Interface mutations in a minibinder designed against adenosylcobinamide kinase

The starting design is an 82-residue helical minibinder, modelled against several loops and a neighbouring strand of adenosylcobinamide kinase from Bacillota.

Target sequence: MILIVGGTFQGKKAFAEKLLNEKREDFTDGTSCAFSDIYHAKVLFHFHEYIRRMLEQEMSVQDLAEQLWMRNPDLVLISNELGYGVVPMDVFDRNYRETTGRVCTEIASEADAVYRVVCGIGTKIK

Starting binder sequence: SAYEPTEDEIRQMLRNLGVSEADFQRFKATNPNPQPLFNLIFSMETPEDLRQAMEAARNFPGLSPAVRAALLRFLEDEARDN

Backbone model:
Amino acid sequence: MILIVGGTFQGKKAFAEKLLNEKREDFTDGTSCAFSDIYHAKVLFHFHEYIRRMLEQEMSVQDLAEQLWMRNPDLVLISNELGYGVVPMDVFDRNYRETTGRVCTEIASEADAVYRVVCGIGTKIK
Amino acid sequence: SAYEPTEDEIRQMLRNLGVSEADFQRFKATNPNPQPLFNLIFSMETPEDLRQAMEAARNFPGLSPAVRAALLRFLEDEARDN
């Protein structure tokens, strides 16, 4: 698996296209895909939104990193880095921020590569 | 806090956007202080940051047409993708 992270508006999808020689039109959208689509996707963007949707449906994310590794080991994930700025007052949003960070850390520990993207410039951090 | 990209980072960003090396050298020669524009673009986090970056890219004095067009395309794509 490859994990691509960075702030909002930093050109992560454009970086992924170049890295993978894939078209962004063929990427799976984590905001709208079926939950099962992640196990067949080549590239999934908005992974932080995919996690948010799981939490909104009261789905467990405890085994998500392990399931992804076992069932789709070649998956490329694109996610916003959460945890900058003001801590949310809402309990759900605090849990969402913490959960997304934990899941992404678990994925990064087993990933073949991790990239951080700033204005389309990818830096390999693992 | 402000991110201050190096000349090499600015050059690489513009190259990734399709600005030729020749156009980059002309940009360097004609834009004596582009750093505030690129500090703003490299530091974007919020929709307000994006709006400020777009306004700055449209209005930055003496910005070469090739560089201006490339930056506006990038910012418009990011607005659409988020």

Binder residues M44, P47, L50 and N82 gather around target F9, while binder Y3, Q12, M13, F42 and F74 cover a hydrophobic patch formed by target V118, C119 and I121. Binder E78 hydrogen-bonds to the backbone of target G11, and binder D81 forms salt bridges with target K13 and R24. All structures and outcomes here are computed from models of the interface, not measured. Mutations always refer to the binder, and each round starts from the best design so far, called the reference.

Round 1 tests I41V/M44F. I41, in helix 3, grazes target Q10 and C119, while the loop residue M44 rests on target F9 and makes a backbone hydrogen bond to target Q10. The pair is predicted to be harmful and is dropped. No reliable binding pose emerges, so neither mutation can be singled out.

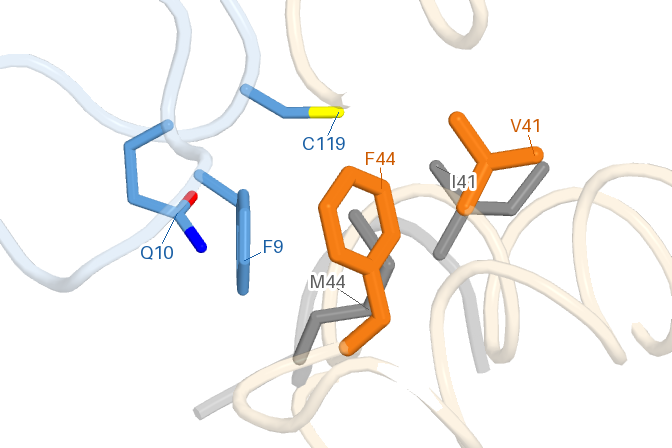
M44F and I41V near target F9, Q10 and C119, with old side chains in gray, new ones in orange and target residues in blue. Throughout, dashed lines are the polar contacts of just the one model drawn; the description keeps to bonds found in a majority of the models.

Round 2 introduces E9Q/F42S/E45K. F42 lies against target V118, C119 and I121, whereas E9 only brushes target I121, and E45 target T8, F9 and Y84. The combination is expected to enhance affinity and becomes the reference. S42 makes little contact, but binder Q9 and M13 now meet target I121, and binder I41 gains contact with target C119 and a backbone hydrogen bond to target Q10. Binder M44 loses its own bond to that glutamine, and binder Q12 and P47 loosen. Removing the ring may let its neighbours settle differently, although its effect is not isolated.

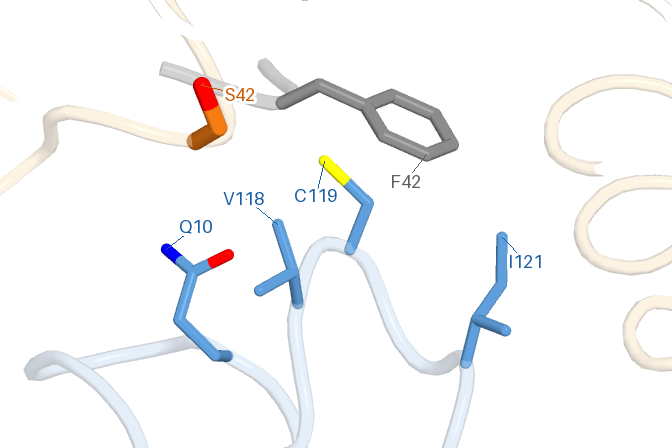
F42S beside target Q10, V118, C119 and I121.

Round 3 makes Q12V/M13V/L50W. Q12 has no steady partner at this stage, M13 touches target C119 and I121, and L50 touches target F9. These changes are predicted to destabilize the complex severely and are discarded. The binder cannot be placed with confidence. Valine may lack the reach of methionine, or tryptophan may crowd target F9.

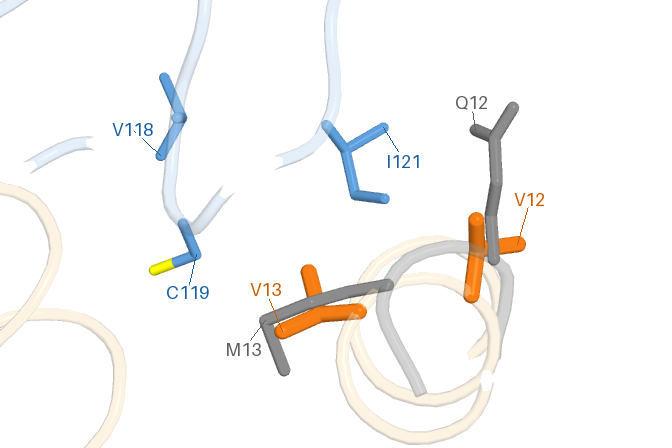
M13V and Q12V near target V118, C119 and I121.

Round 4 combines D8E/S42F. D8 makes no lasting target contact, and S42 skims target Q10, V118 and C119. Affinity is expected to fall, so the reference stands. F42 regains the hydrophobic patch and several starting contacts return, but binder Y3 leaves target V118, binder M13 leaves target I121, and binder I41 loses its backbone bond. This near reversal of round 2 suggests that the ring costs more than it contributes, though D8E may share in the result.

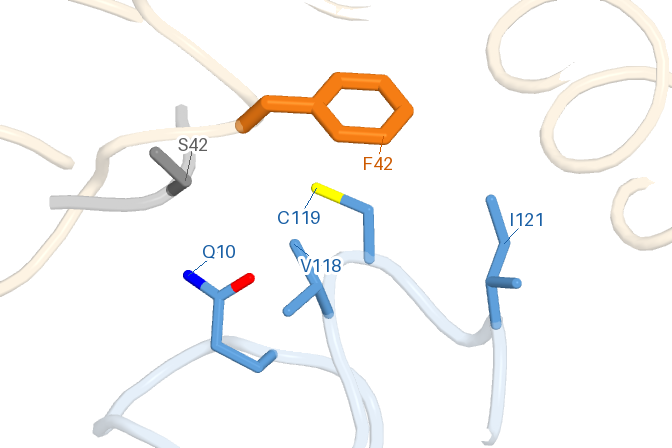
S42F beside target Q10, V118, C119 and I121.

Round 5 tests R26Q, at a helix 2 position with no steady target contact. The mutation is predicted to be harmless but brings no gain, and R26 stays. Glutamine finds no partner either, consistent with a site outside the interface.

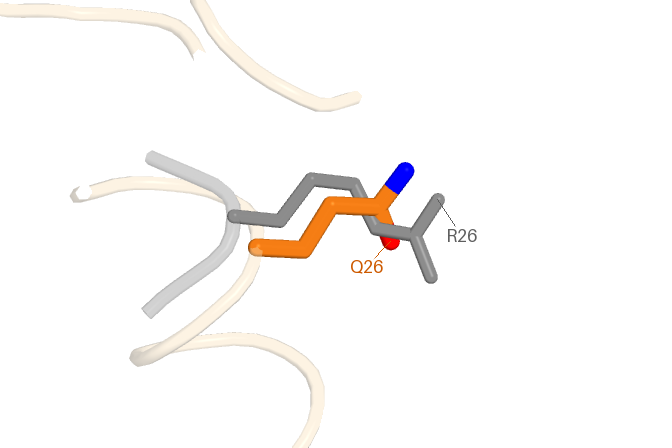
R26Q, with no target residue close enough to draw.

Round 6 applies I41N/M44T. I41 supplies the backbone bond to target Q10 and leans on target C119, while M44 contacts target F9. A large loss of affinity is expected, and neither mutation is kept. No dependable pose is found. Plausibly, these more polar side chains remove hydrophobic surface that seats this segment on the target.

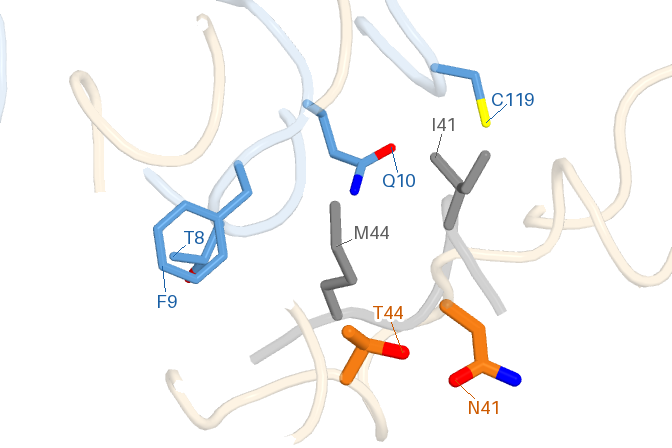
I41N and M44T laid onto the earlier design's pose, near target T8, F9, Q10 and C119.

Round 7 introduces N16H/K45H/D81T. N16 lightly touches target K18, K45 grazes target T8 and F9, and D81 pairs with target K13 and R24. The set is predicted to be very harmful and is rejected. New contacts do form: H16 meets target K18, G120 and I121 and bonds to the G120 backbone, and H45 makes a backbone bond to target T8. T81 hydrogen-bonds with both basic target residues but cannot form salt bridges, and binder F74 leaves target G11. The lost charge pairing may outweigh the additions.

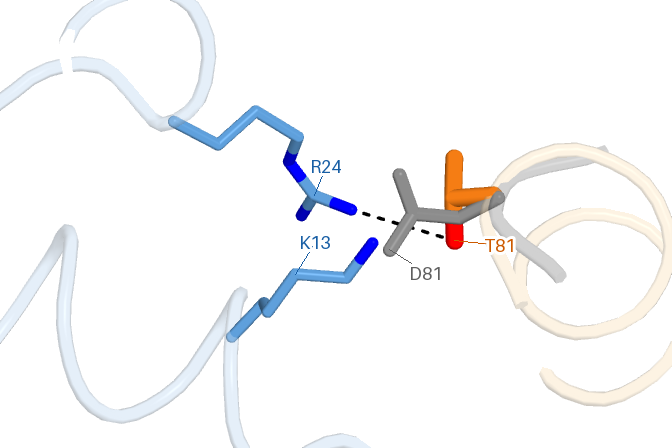
D81T beside target K13 and R24.

Round 8 makes L17Q/P47E. L17 has no regular target partner, and P47, in helix 4, only brushes target F9. The pair is predicted to stabilize the complex and is carried forward. Neither new side chain engages the target more closely, yet binder P5 now reaches target C119 and binder Q12 regains target I121. An indirect adjustment of the fold is possible, but contacts at the mutated sites do not explain the gain.

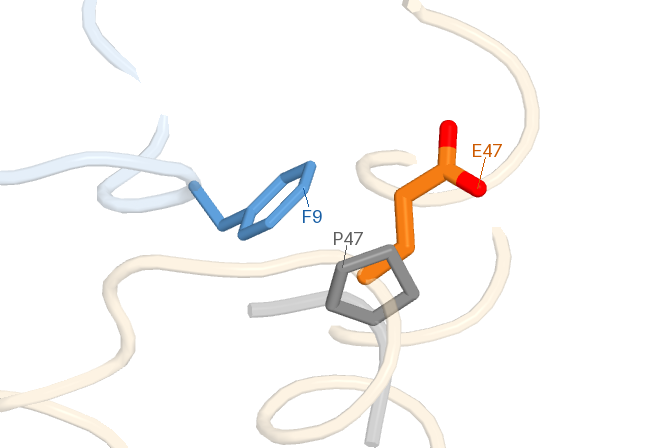
P47E near target F9.

Round 9 tests Q9Y/I41G. Binder Q9 sits at the fringe of target V118, I121 and T123, and I41 engages target Q10 and C119. The mutations are expected to reduce affinity sharply, leaving the reference unchanged. The pose becomes uncertain. Glycine removes a hydrophobic side chain and may loosen helix 3, though the bulky tyrosine could also interfere.

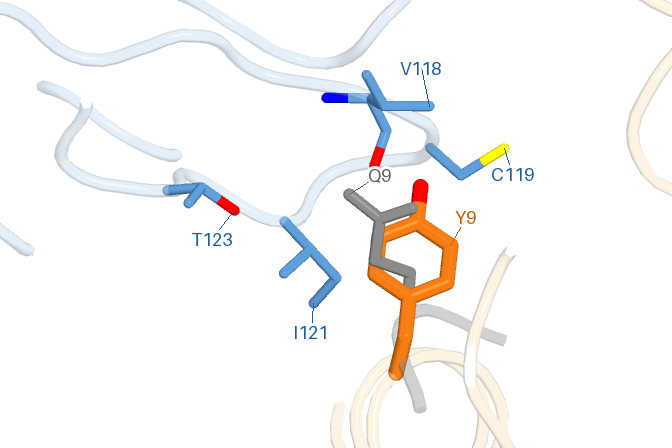
Q9Y laid onto the earlier design's pose, near target V118, C119, I121 and T123.

Round 10 pairs Q9D/D81L, replacing the same peripheral glutamine and the aspartate that bridges target K13 and R24. Strong destabilization is predicted, and the pair is dropped. D9 scarcely meets target I121, and binder P5 loses target C119. L81 rests on target R24 and makes a backbone bond to target K13, without salt bridges. As in round 7, a neutral residue seems a poor match for this positively charged site.

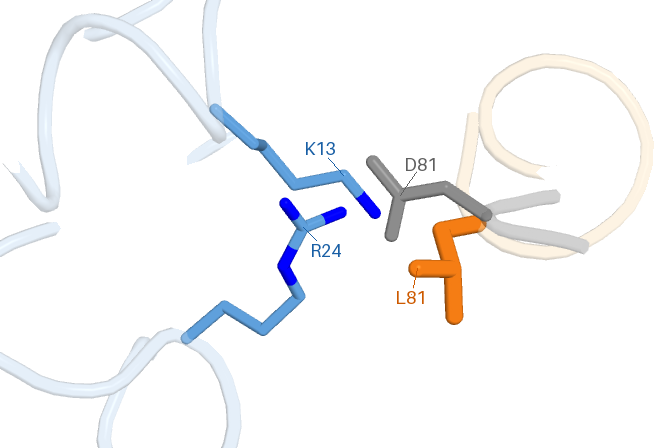
D81L beside target K13 and R24.

Round 11 introduces N16Q/L50A. N16 makes only glancing contact with target K18, G120 and I121, and L50 lies on target F9. The change is predicted to be helpful and gives the new reference. Q16 hydrogen-bonds to the backbone of target G120 and touches target I121, while A50 still reaches target F9. Binder E78 adds packing against target G11, and binder N82 a backbone bond to target H46. Glutamine's extra methylene probably brings its amide within range, and alanine may allow a closer approach, but the effects are not separated.

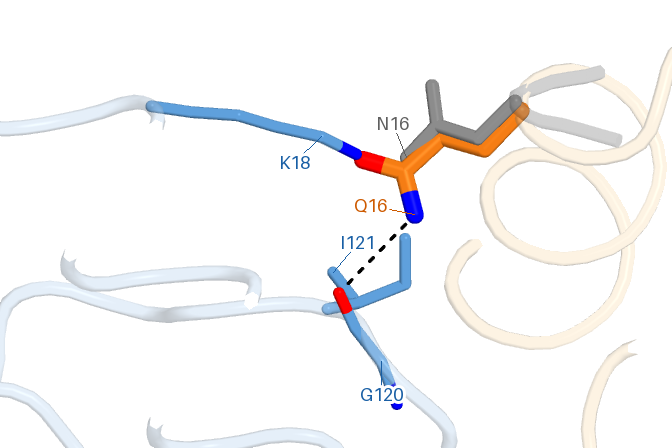
N16Q beside target K18, G120 and I121.

Round 12 makes D23E in helix 2, where D23 has no steady target contact. Predicted affinity is essentially unchanged, and D23 is retained. Glutamate keeps the charge and also stays clear of the target, which likely explains the indifference.

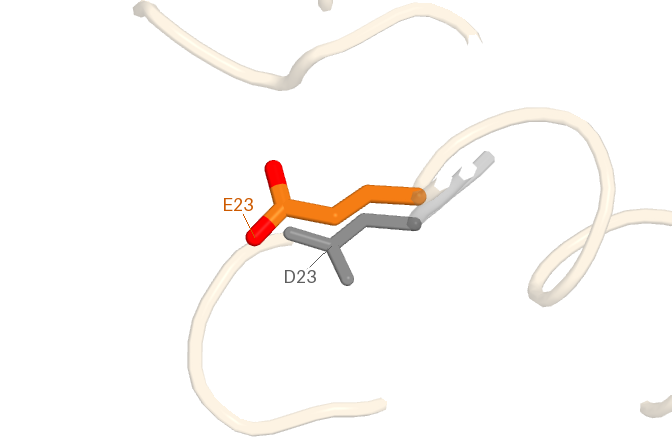
D23E, with no target residue near enough to show.

Round 13 applies Q9G/Q16Y. Binder Q9 borders the hydrophobic patch, and Q16 engages target G120 and I121. The variant is predicted to be far less stable as a complex and is set aside. It yields no trustworthy pose. Glycine may weaken helix 1, and tyrosine may not fit where the flexible amide reaches the target backbone.

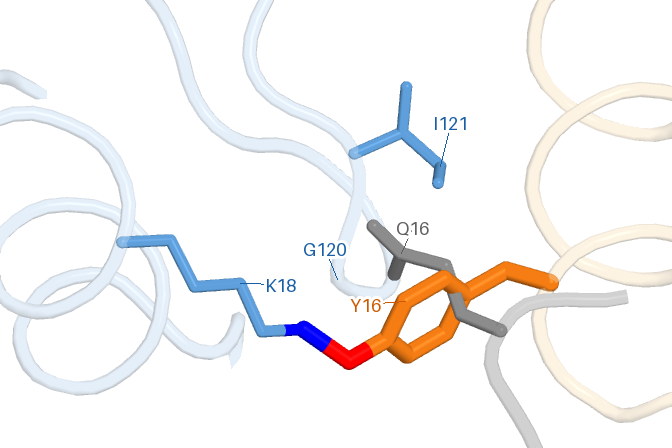
Q16Y near target K18, G120 and I121.

Round 14 tests S42T/E78Q. S42 skims target Q10, V118 and C119, while E78 touches target F9 and G11 and bonds to the G11 backbone. The pair is predicted to be harmless, with no advantage, and is not adopted. T42 remains marginal, and Q78 keeps the hydrogen bond and the contact with target F9, although binder Q16 loses its bond to target G120 and binder I41 leaves target C119. Hydrogen bonding therefore appears more important than negative charge at position 78.

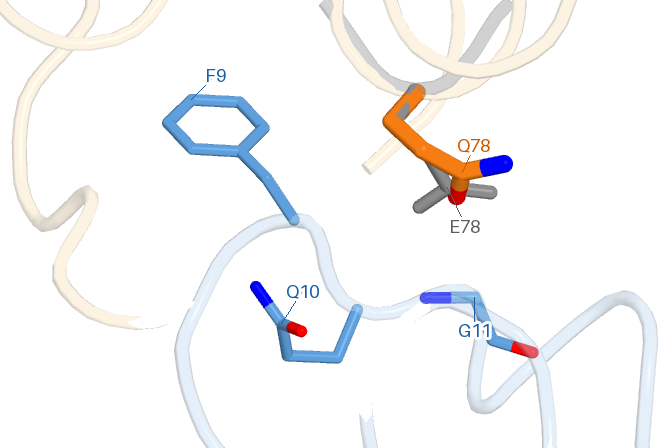
E78Q beside target F9, Q10 and G11.

Round 15 combines Q16N/S42F/A50L. Q16 engages target G120 and I121, S42 lies loosely by the hydrophobic patch, and A50 touches target F9. Restoring these starting residues is expected to reduce affinity greatly, so the reference holds. N16 falls short of the backbone bond, F42 covers the patch again, and L50 stays on target F9. Some contacts return elsewhere, but binder M13 loses target I121 and binder I41 loses target Q10 and C119. The pattern resembles round 4, probably compounded by undoing round 11.

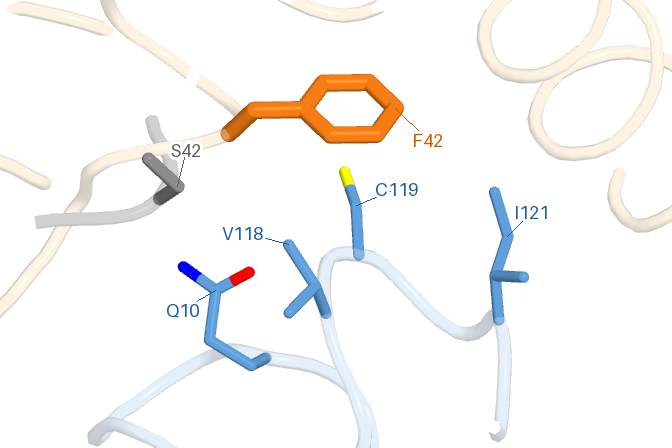
S42F with target Q10, V118, C119 and I121.

Round 16 makes P34R, at a helix 3 position without a steady target partner. This single mutation is predicted to be helpful and joins the reference. R34 makes no lasting contact either, and packing is lost between binder Q16 and target I121 and between binder I41 and target C119. The contacts do not account for the gain, which might reflect altered helix geometry or overall charge.

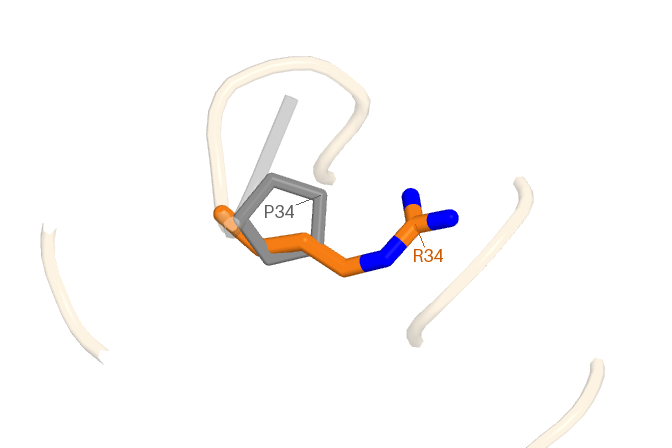
P34R, with no target residue within drawing range.

Round 17 introduces M44V/E78K. Both original residues touch target F9, and E78 also bonds to the backbone of target G11. The pair is predicted to be highly harmful and is discarded. No convincing pose results. Valine may be too short to cover the target ring, and lysine may be unable to replace a hydrogen-bond acceptor, a role that glutamate and glutamine can both fill.

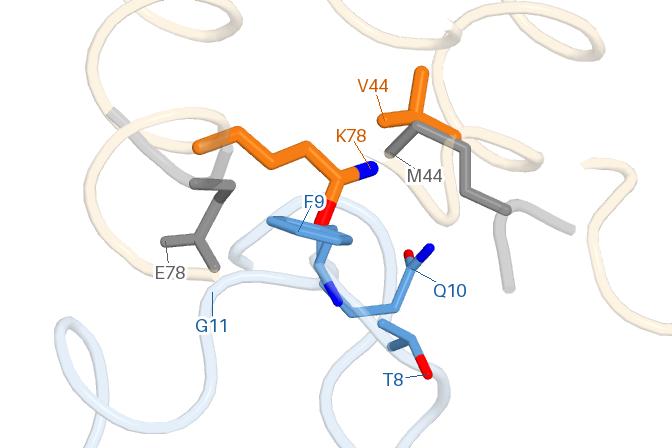
E78K and M44V near target T8, F9, Q10 and G11.

Round 18 tests Q16F/S42F/D81G. Q16 now hydrogen-bonds to target K18 and G120, S42 grazes target Q10, V118 and C119, and D81 pairs with target K13 and R24. A steep drop in affinity is expected, and the reference is kept. Without a reliable pose the causes remain uncertain, but lost polar contacts and renewed bulk at position 42 would fit earlier rounds.

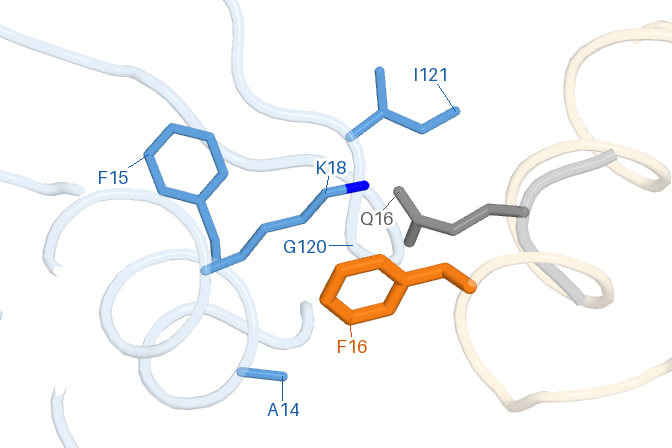
Q16F near target A14, F15, K18, G120 and I121.

The best design is the reference from round 16, carrying E9Q/N16Q/L17Q/P34R/F42S/E45K/P47E/L50A. Its interface is confidently modelled, and it is predicted to form a far more stable complex than the starting design.

Final binder sequence: SAYEPTEDQIRQMLRQQGVSEADFQRFKATNPNRQPLFNLISSMKTEEDARQAMEAARNFPGLSPAVRAALLRFLEDEARDN

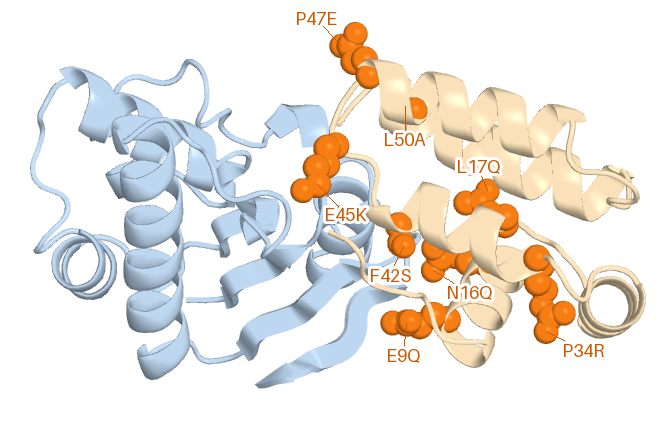
The whole final complex, with the target in pale blue, the binder in pale orange and side chains that differ from the start as orange spheres.

Against this target, the predictions favor hydrophobic packing flanked by well-placed polar groups. Binder M44 and A50, assisted by E78 and N82, surround target F9, while binder P5, Q12, M13 and F74 cover the patch at target V118, C119 and I121. The preferred polar partners are aspartate at binder position 81 for target K13 and R24, glutamate or glutamine at 78 for the backbone of target G11, and glutamine at 16 for target K18 and G120. A small residue at 42, serine or threonine, accompanies the backbone bond from binder I41 to target Q10. Arginine at 34 is also favored, for reasons the contacts leave open.

The predictions disfavor variants with aromatic residues at binder positions 16 or 42, a neutral residue at 81, lysine at 78, tryptophan at 50, glycine in the contacting helices, or the tested replacements of M13, I41 and M44. These cautions come from combined mutations, so each is an inference about the individual position.